# Side chains at the interface: a minibinder for an Aspergillus protein

Our target is a fibronectin type-III domain-containing protein from Aspergillus.

Target sequence: MRAMANLQVILSPVPPSATQPINLPINIAIHNPATTPVTFLNWGTPFDPKASILGVFHITDTTTDNPITLDTINFNRALPPSRDDLVEIPAESSMERTVTIPGVPLEEGHEYAVQAKGIWHGIWECARHEVTDSQLQSLDQRGEFESERAVFKVPSQQTS

Starting minibinder: MEYISLKKTPKHEFKLDVYELPDGNFALYAIRLADGEQKFVKEVPPEDFDLEKFYEDAEEVVEQ

Here is the predicted structure of the unmutated complex.
């Protein structure tokens, strides 16, 4: 069985403005280190169009050592997935996008860490067009992702 | 299938449970944290997907 496909999720948060409401932009790279293309279903991943509200991102205030609570939903999608929800990362390549988490309860002058964590509900070592209808209906090739923690600071609005 | 743990905030005594429907609409339910009671909130087309509004509407339903 092919449960060994690995993609690396890399976060680069952009230090936000301290002006409320604080929106947090996160640059995301998903890297395929393999010599074959890898295709994944974007559901519940950083590339999900709704990633910011699906509990993909976890933020901790490292100044106070407290988690930051984000508003999320439990989202139930109809099977089978559309092929439009498949993303291919070519061999030895990365794809990048930016997700902005709106209205994060952050405090000026504090340091934070953000991490992406979740499940590849579908992940295959093949080109996007090679994923079969049977594979989409079964979704039996799954995996997990967990990025490194990425640190950022919210600037102080004080002059200095 | 991903299982999402409830996250408590001072403002929310419930969690939102959203279903993507075959016609592309979304069915919104609120699940009260105190007893797990599920209440239907509304069905919306995709262009009306609005998390802040969803929380407002769910709060109104849960408070009945």
């Amino acid at each position: 069985m092919r449960a060994m496909a690995n993609l690396q999720v890399i976060l680069s948060p952009v230090p936000p403005s301290a002006t409320q409401p604080i929106n947090l932009p996160i640059n995301i790279a998903i890297h395929n280190p393999a010599t074959t293309p890898v295709t994944f279903l974007n559901w519940g991943t950083p590339f999900d169009p709704k990633a910011s509200i699906l509990g993909v991102f976890h933020i901790t205030d490292t100044t106070t050592d407290n988690p930051i609570t984000l508003d999320t939903i439990n989202f139930n999608r109809a099977l089978p997935p559309s092929r439009d929800d498949l993303v291919e990362i070519p061999a030895e390549s990365s794809m990048e996008r930016t997700v902005t988490i709106p209205g994060v309860p952050l405090e000026e002058g504090h340091e934070y860490a953000v991490q992406a964590k979740g499940i590849w509900h579908g992940i295959w070592e093949c080109a996007r067009h090679e994923v079969t209808d049977s594979q989409l209906q079964s979704l039996d090739q799954r995996g997990e992702f967990e990025s490194e923690r990425a640190v950022f600071k919210v600037p102080s609005q004080q002059t200095s | 299938m991903e299982y999402i743990s409830l996250k408590k905030t001072p403002k929310h005594e419930f969690k939102l449970d959203v279903y993507e429907l075959p016609d592309g609409n979304f069915a919104l339910y609120a699940i009260r944290l105190a007893d797990g009671e599920q209440k239907f909130v509304k069905e919306v087309p995709p262009e009306d997907f609005d998390l802040e509004k969803f929380y407002e509407d769910a709060e109104e339903v849960v408070e009945q």

Every structure and binding outcome here is a computational prediction, not a measurement.

## Lys7→Trp

We begin in a binder loop, where Lys7 has no steady contact with the target and becomes tryptophan. Predicted binding is essentially unchanged, so we keep the starting design. The tryptophan finds no lasting partner either, which probably explains why its large ring adds nothing.

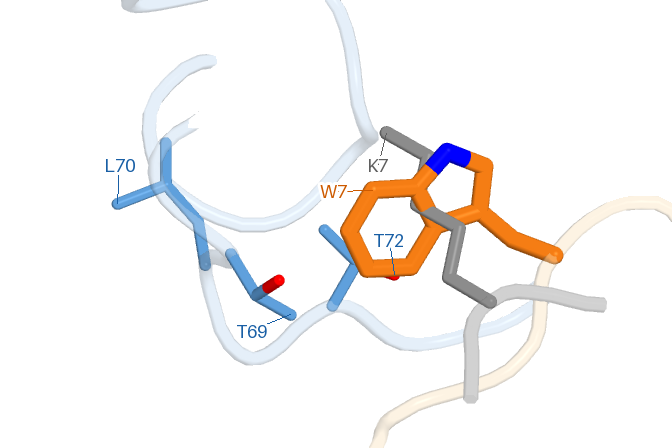
Lys7→Trp near target Thr69, Leu70 and Thr72, with the old binder laid onto the new pose, the old side chain gray, the new one orange and target residues blue. In every panel, a dashed line is a polar contact in that particular model; only those that persist from model to model count as bonds in the text.

## Glu20→Leu

Now to the binder's second strand. Glu20 lies against target Arg77 and shares a backbone hydrogen bond with target Asn76. With leucine here, computed binding goes down, and glutamate stays. The backbone bond survives, but the side chain meets target Phe75 instead of Arg77, and binder Asp17 loses its hydrogen bond to target Asn76. The new hydrophobic contact apparently cannot repay those losses.

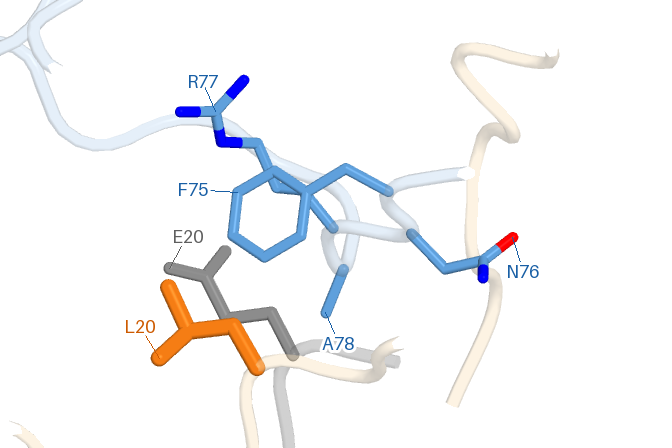
Glu20→Leu beside target Phe75, Asn76, Arg77 and Ala78.

## Asp17→Tyr

On the same strand, Asp17 hydrogen-bonds to target Asn74 and Asn76. What happens when it becomes tyrosine? The design is predicted to bind far worse and is dropped. It has no reliable pose to inspect, but a bulky ring plausibly fits poorly where a short carboxylate reached both amides.

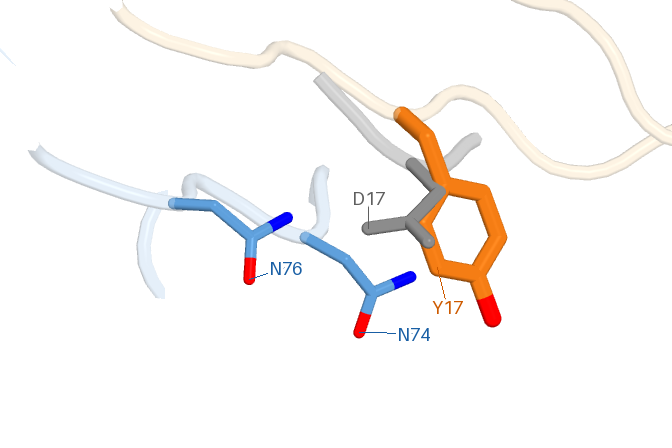
Asp17→Tyr with target Asn74 and Asn76.

## Ile4→Leu/Lys7→Gly

These substitutions fall in the binder's first strand and the loop after it, where neither Ile4 nor Lys7 steadily touches the target. The modelled interaction gets much stronger, and this becomes the best design so far.

Leu4 now nestles against target Trp43, Leu79 and His121, and its backbone pairs with target Arg77. Gly7 only grazes target Leu54, Ile73 and Asn74. Leucine's shape may suit that largely hydrophobic patch while glycine's flexibility lets the strand settle, but we cannot separate their contributions.

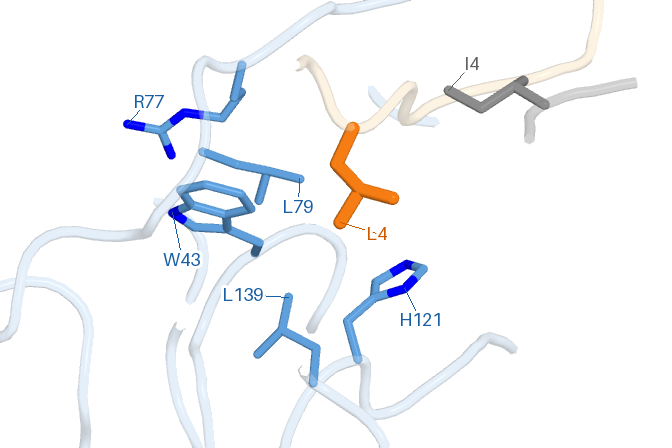
Ile4→Leu among target Trp43, Arg77, Leu79, His121 and Leu139, with the old binder laid onto the new pose.

## Glu2→Ser/Tyr19→Leu

Binder Glu2 touches target Leu79 and pairs with its backbone, while binder Tyr19 rests on target Asn76. With serine and leucine in their places, predicted binding is much weaker, and neither is kept.

Ser2 preserves the old contacts, but Leu19 hardly reaches the asparagine. Binder Glu20 also leaves target Phe75 and bonds to the backbone of target Ala78. Losing tyrosine's flat ring is a reasonable suspect, though it is not isolated here.

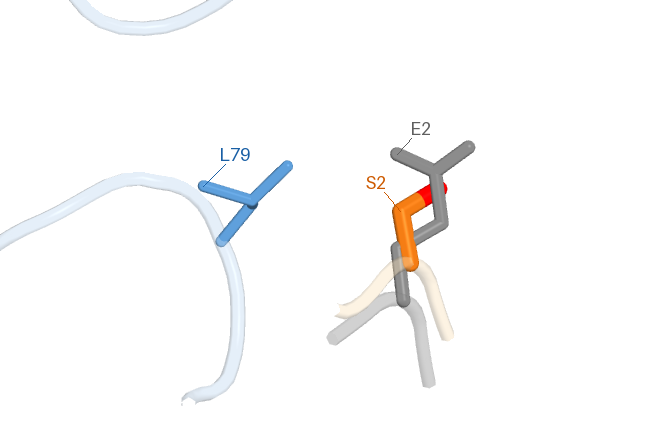
Glu2→Ser next to target Leu79.

## Tyr55→Asp

Over in the binder's helix, Tyr55 leans on target Asp71 and hydrogen-bonds to the backbone of target Thr72. Aspartate here is predicted to bind worse, so tyrosine remains. Asp55 makes no steady contact, and binder Phe49 loses touch with target Lys50. Aspartate is probably too short, and its charge is unlikely to suit a neighborhood containing another carboxylate.

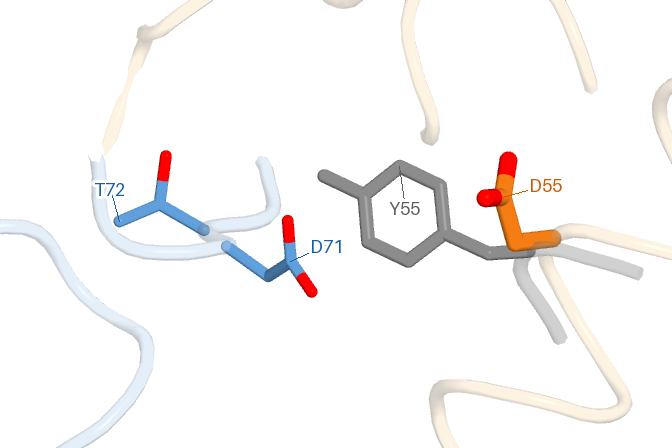
Tyr55→Asp with target Asp71 and Thr72.

## Leu51→Lys

Staying in the helix, lysine replaces Leu51, which sits against target Ile53 and Asp71. Computed binding goes down sharply, and we keep leucine. Lys51 touches target Ile53 and Ile73, but binder Val18 loses Ile73 and binder Phe49 loses target Lys50. A charge among these isoleucines likely disturbs the surrounding hydrophobic packing.

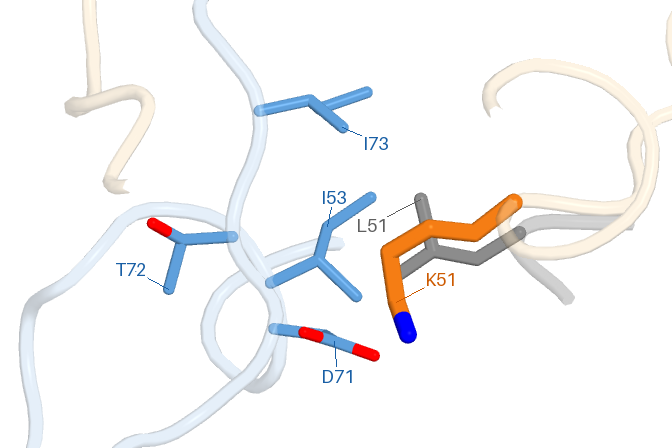
Leu51→Lys among target Ile53, Asp71, Thr72 and Ile73.

## Gly7→Ile/Asp17→Tyr

Here binder Gly7, which just brushes target Leu54, Ile73 and Asn74, becomes isoleucine. Binder Asp17, bonded to target Asn74 and Asn76, again becomes tyrosine. The modelled interaction gets far weaker, and the pair is discarded. No trustworthy pose emerges. The tyrosine could account for this, given its earlier effect alone, so we learn little about the isoleucine.

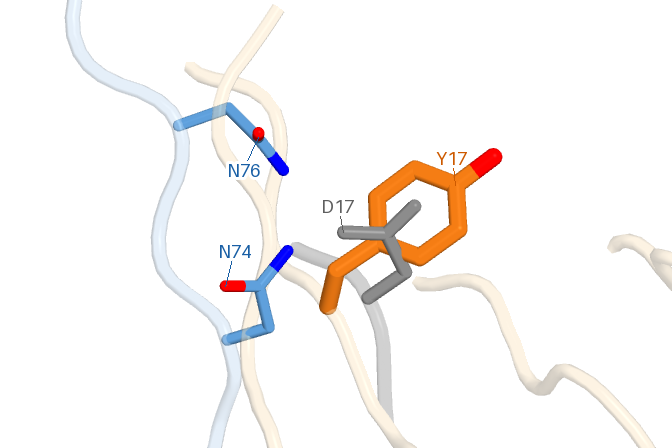
Asp17→Tyr near target Asn74 and Asn76, with the variant laid onto the earlier design's pose.

## Tyr3→Thr/Val18→Asn

Binder Tyr3 lies along target Asn76, Arg77 and Ala78. Binder Val18 contacts target Ile73 and Phe75, with backbone bonds to target Asn74 and Asn76. After both substitutions, predicted binding is far weaker, and neither goes forward.

The binder cannot be placed with confidence, so we have no new contacts to read. A polar amide may be unwelcome between hydrophobic side chains, and removing the tyrosine ring may also cost packing.

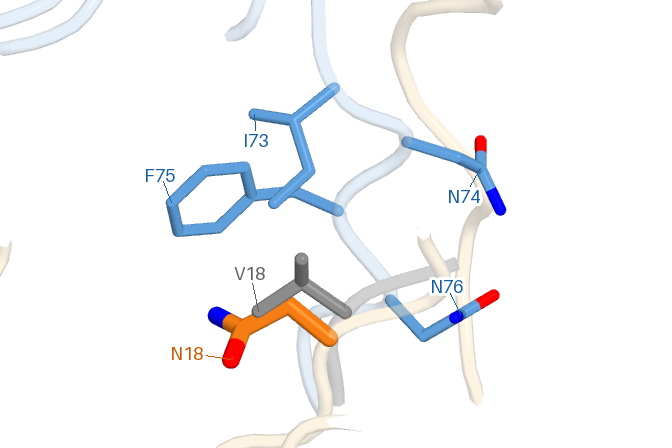
Val18→Asn with target Ile73, Asn74, Phe75 and Asn76.

## Ile31→Thr

In the binder's third strand, Ile31 has no steady target contact and becomes threonine. Computed binding goes up, making this the best design so far.

Thr31 has no steady contact either. Elsewhere, binder Thr9 gains hydrogen bonding to target Asn74, binder Pro10 meets target Thr72, and binder Asp17 loses its bond to Asn74. The effect may be indirect, but the contacts do not tell us how it arises.

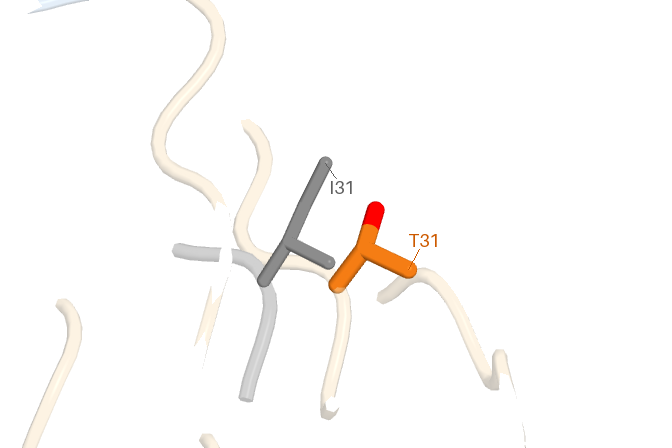
Ile31→Thr, with no target residue close enough to be drawn.

## Leu6→Phe/Thr9→His

Back in the first strand, binder Leu6 touches target Trp43, Leu54, Arg77 and His121, and pairs with the backbone of target Phe75. Binder Thr9 hydrogen-bonds to target Asn74. With phenylalanine and histidine, the design is predicted to bind worse and is set aside.

Phe6 adds packing against target Gly44 and Phe75, but His9 merely touches Asn74. Binder Pro10 and Lys15 lose contacts, while binder Lys8 and Asp17 gain them. The loop's lost hydrogen bonds may outweigh the gains, or the ring may crowd its site.

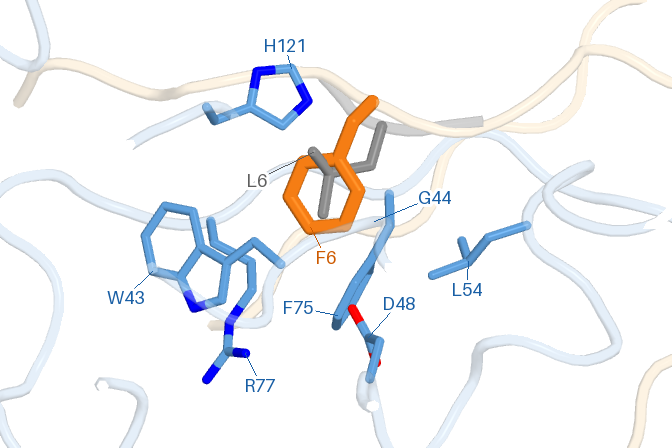
Leu6→Phe among target Trp43, Gly44, Leu54, Phe75, Arg77 and His121.

## Tyr3→Val/Tyr19→Phe

Both of these binder tyrosines touch target Asn76, and Tyr3 also reaches target Arg77 and Ala78. When they become valine and phenylalanine, the modelled interaction gets weaker, so both tyrosines stay. Phe19 keeps its contact, whereas Val3 falls short of Ala78. That shorter reach is a plausible cause, although the missing hydroxyl at position 19 could matter too.

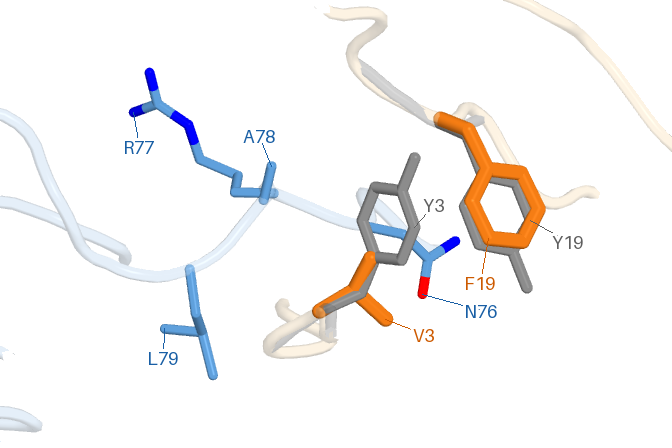
Tyr3→Val/Tyr19→Phe along target Asn76, Arg77, Ala78 and Leu79.

## Leu6→Gln

Now binder Leu6 changes alone, putting glutamine where it touched target Trp43, Leu54, Arg77 and His121. Predicted binding is stronger, and we carry this forward as the best design so far.

Gln6 keeps the backbone bond to target Phe75, rests against target Trp43 and Gly44, and hydrogen-bonds to Arg77. Binder Glu20 gives up its packing and salt bridge with that arginine. A slender side chain with a polar tip seems to suit this partly polar site, enough to offset the loss.

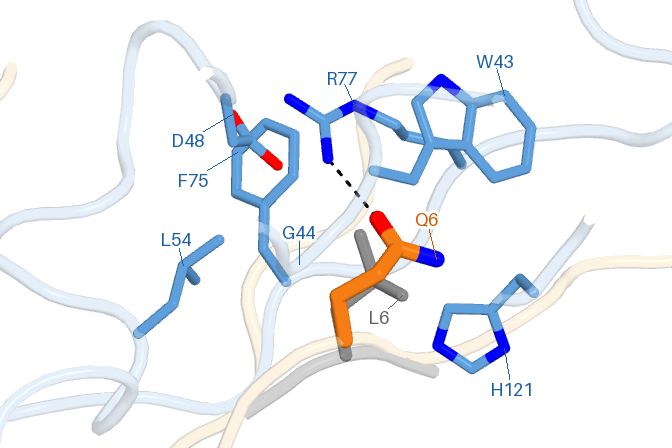
Leu6→Gln among target Trp43, Gly44, Leu54, Phe75, Arg77 and His121.

## Tyr55→Lys

We return to binder Tyr55, which touches target Asp71 and bonds to the backbone of target Thr72. How does lysine fare? Computed binding goes down, and tyrosine is retained.

Lys55 does form a salt bridge with Asp71, but the bond to Thr72 is gone. Binder Glu52 now brings a like charge close to Asp71, and binder Lys15 loses target Asn74. An opposite charge apparently cannot replace the ring and hydroxyl.

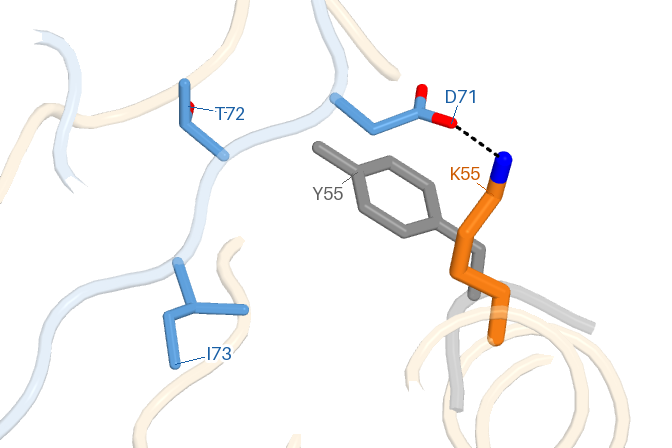
Tyr55→Lys beside target Asp71, Thr72 and Ile73.

## Pro10→Lys/Leu16→Ile

In the binder's loop, Pro10 contacts target Thr69 and Thr72. In its second strand, Leu16 lies against target Ile73 and bonds through its backbone to target Asn74. With both replaced, predicted binding is weaker, and the pair is dropped.

Lys10 touches target Leu70 and Thr72. Ile16 keeps the packing and backbone pairing, and binder Glu20 regains target Arg77. However, binder positions 9 and 16 lose hydrogen bonds to the side chain of target Asn74, which may explain the decline. Either substitution could be responsible.

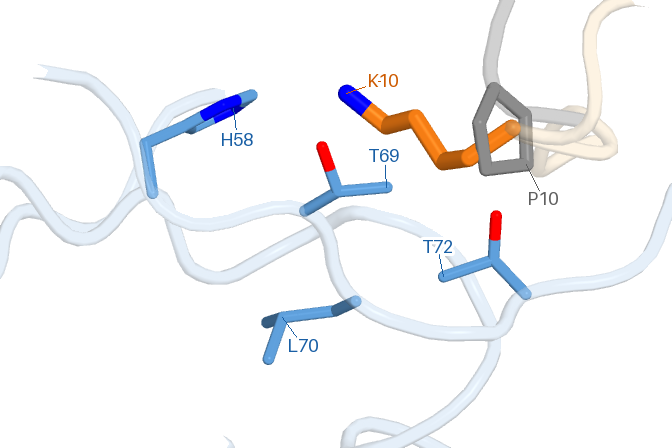
Pro10→Lys near target His58, Thr69, Leu70 and Thr72.

## Thr9→Ser/Tyr55→Lys

Next, serine replaces binder Thr9, a hydrogen-bond partner of target Asn74, and lysine again replaces binder Tyr55 beside target Asp71 and Thr72. This design is predicted to bind worse and is not kept.

Ser9 touches target Ile73 and bonds to Asn74 through its backbone. Lys55 again trades the Thr72 bond for a salt bridge with Asp71. The lysine is the likelier cause, since it lowers computed binding by itself.

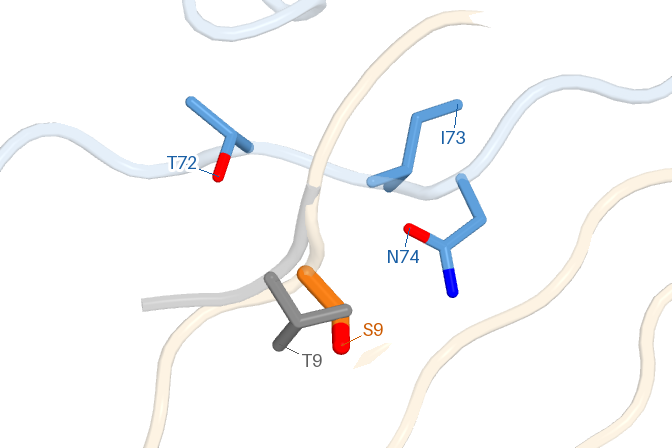
Thr9→Ser with target Thr72, Ile73 and Asn74.

## Leu16→Arg

Binder Leu16, resting on target Ile73 and paired with target Asn74, now becomes arginine. The modelled interaction gets weaker, so leucine stays.

Arg16 adds a salt bridge to target Asp71 and a hydrogen bond to the backbone of target Thr72. But look at its binder neighbors: Tyr55 loses its own bond to Thr72, Lys8 loses backbone pairing with target Ile73, and Lys15 loses Asn74. Arginine seems to make its contacts at their expense.

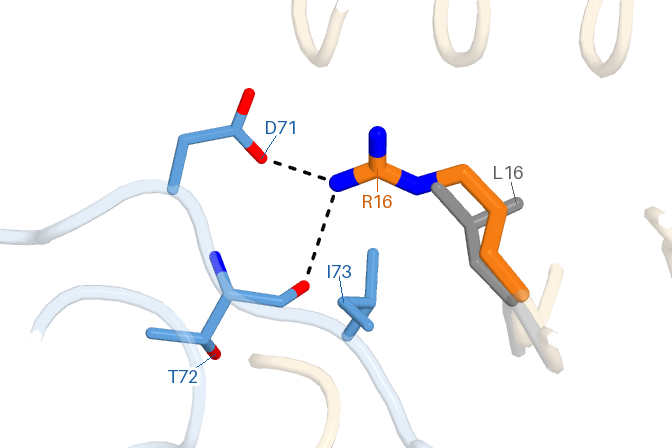
Leu16→Arg beside target Asp71, Thr72 and Ile73.

## Pro10→Lys/Phe26→Tyr

Binder Pro10, against target Thr69 and Thr72, becomes lysine. In the binder's third strand, Phe26, against target Lys50 and Phe75, becomes tyrosine. Computed binding stays about level, and neither substitution is adopted.

Lys10 forms hydrogen bonds with target His58, Thr72 and the backbone of Phe57. Tyr26 keeps its packing and adds a hydrogen bond to Lys50. Perhaps these bonds barely repay the cost of displacing water, or perhaps the substitutions offset each other.

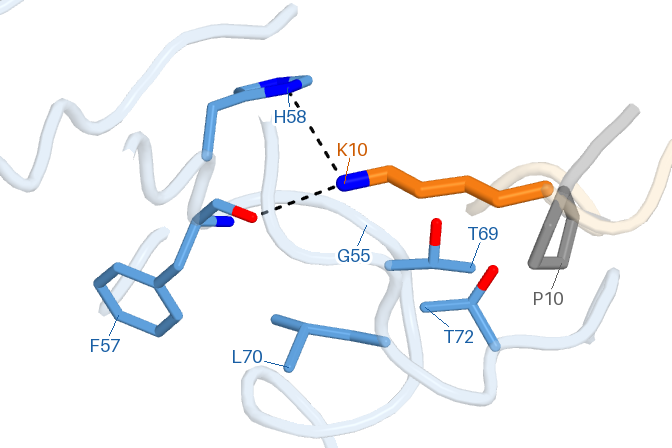
Pro10→Lys near target Gly55, Phe57, His58, Thr69, Leu70 and Thr72.

## Ile4→Leu/Leu6→Gln/Lys7→Gly/Ile31→Thr

Together, these substitutions give the best design overall. It is predicted to bind far better than the starting design, and its interface is modelled with confidence.

Final sequence: MEYLSQGKTPKHEFKLDVYELPDGNFALYATRLADGEQKFVKEVPPEDFDLEKFYEDAEEVVEQ

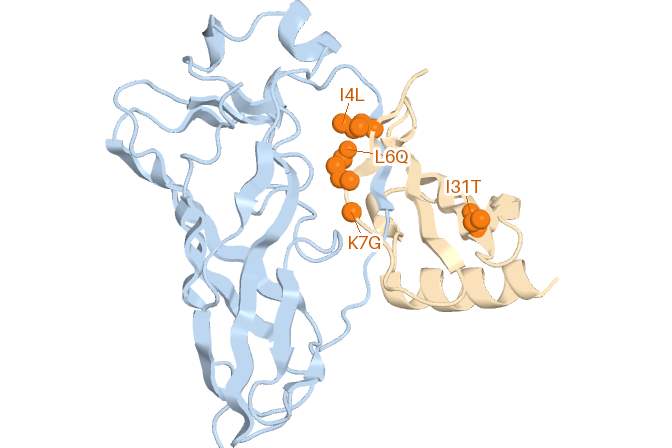
The final complex, with the target pale blue, the binder pale orange and the side chains that differ from the start as orange spheres.

So what does this target want? The predictions favor backbone pairing along target Ile73 through Leu79, supplied by binder positions 2, 4, 6 and 8, together with 16, 18 and 20.

Around that framework, they favor hydrophobic side chains: binder Leu4 against target Trp43, Leu79 and His121, and binder Leu16, Val18, Phe26, Leu51 and Phe54 over the patch formed by target Ile53, Ile73 and Phe75. Binder Leu4 arrives together with a flexible Gly7, so they share the credit.

They also favor well-placed polar groups on the binder: Gln6 for target Arg77, Thr9 for target Asn74, a short Asp17 for target Asn76, and Tyr55 for the backbone of target Thr72. Binder Tyr3 and Tyr19 appear worth keeping, though that evidence comes from paired substitutions. Binder Thr31 is favored for reasons the contacts leave open.

Finally, the predictions argue against a positive charge at binder position 16 or 51, a bulky ring at 17, leucine at 20, and either charge in place of Tyr55. A new salt bridge or a larger side chain is no guarantee of stronger predicted binding, so always check what the neighboring residues give up.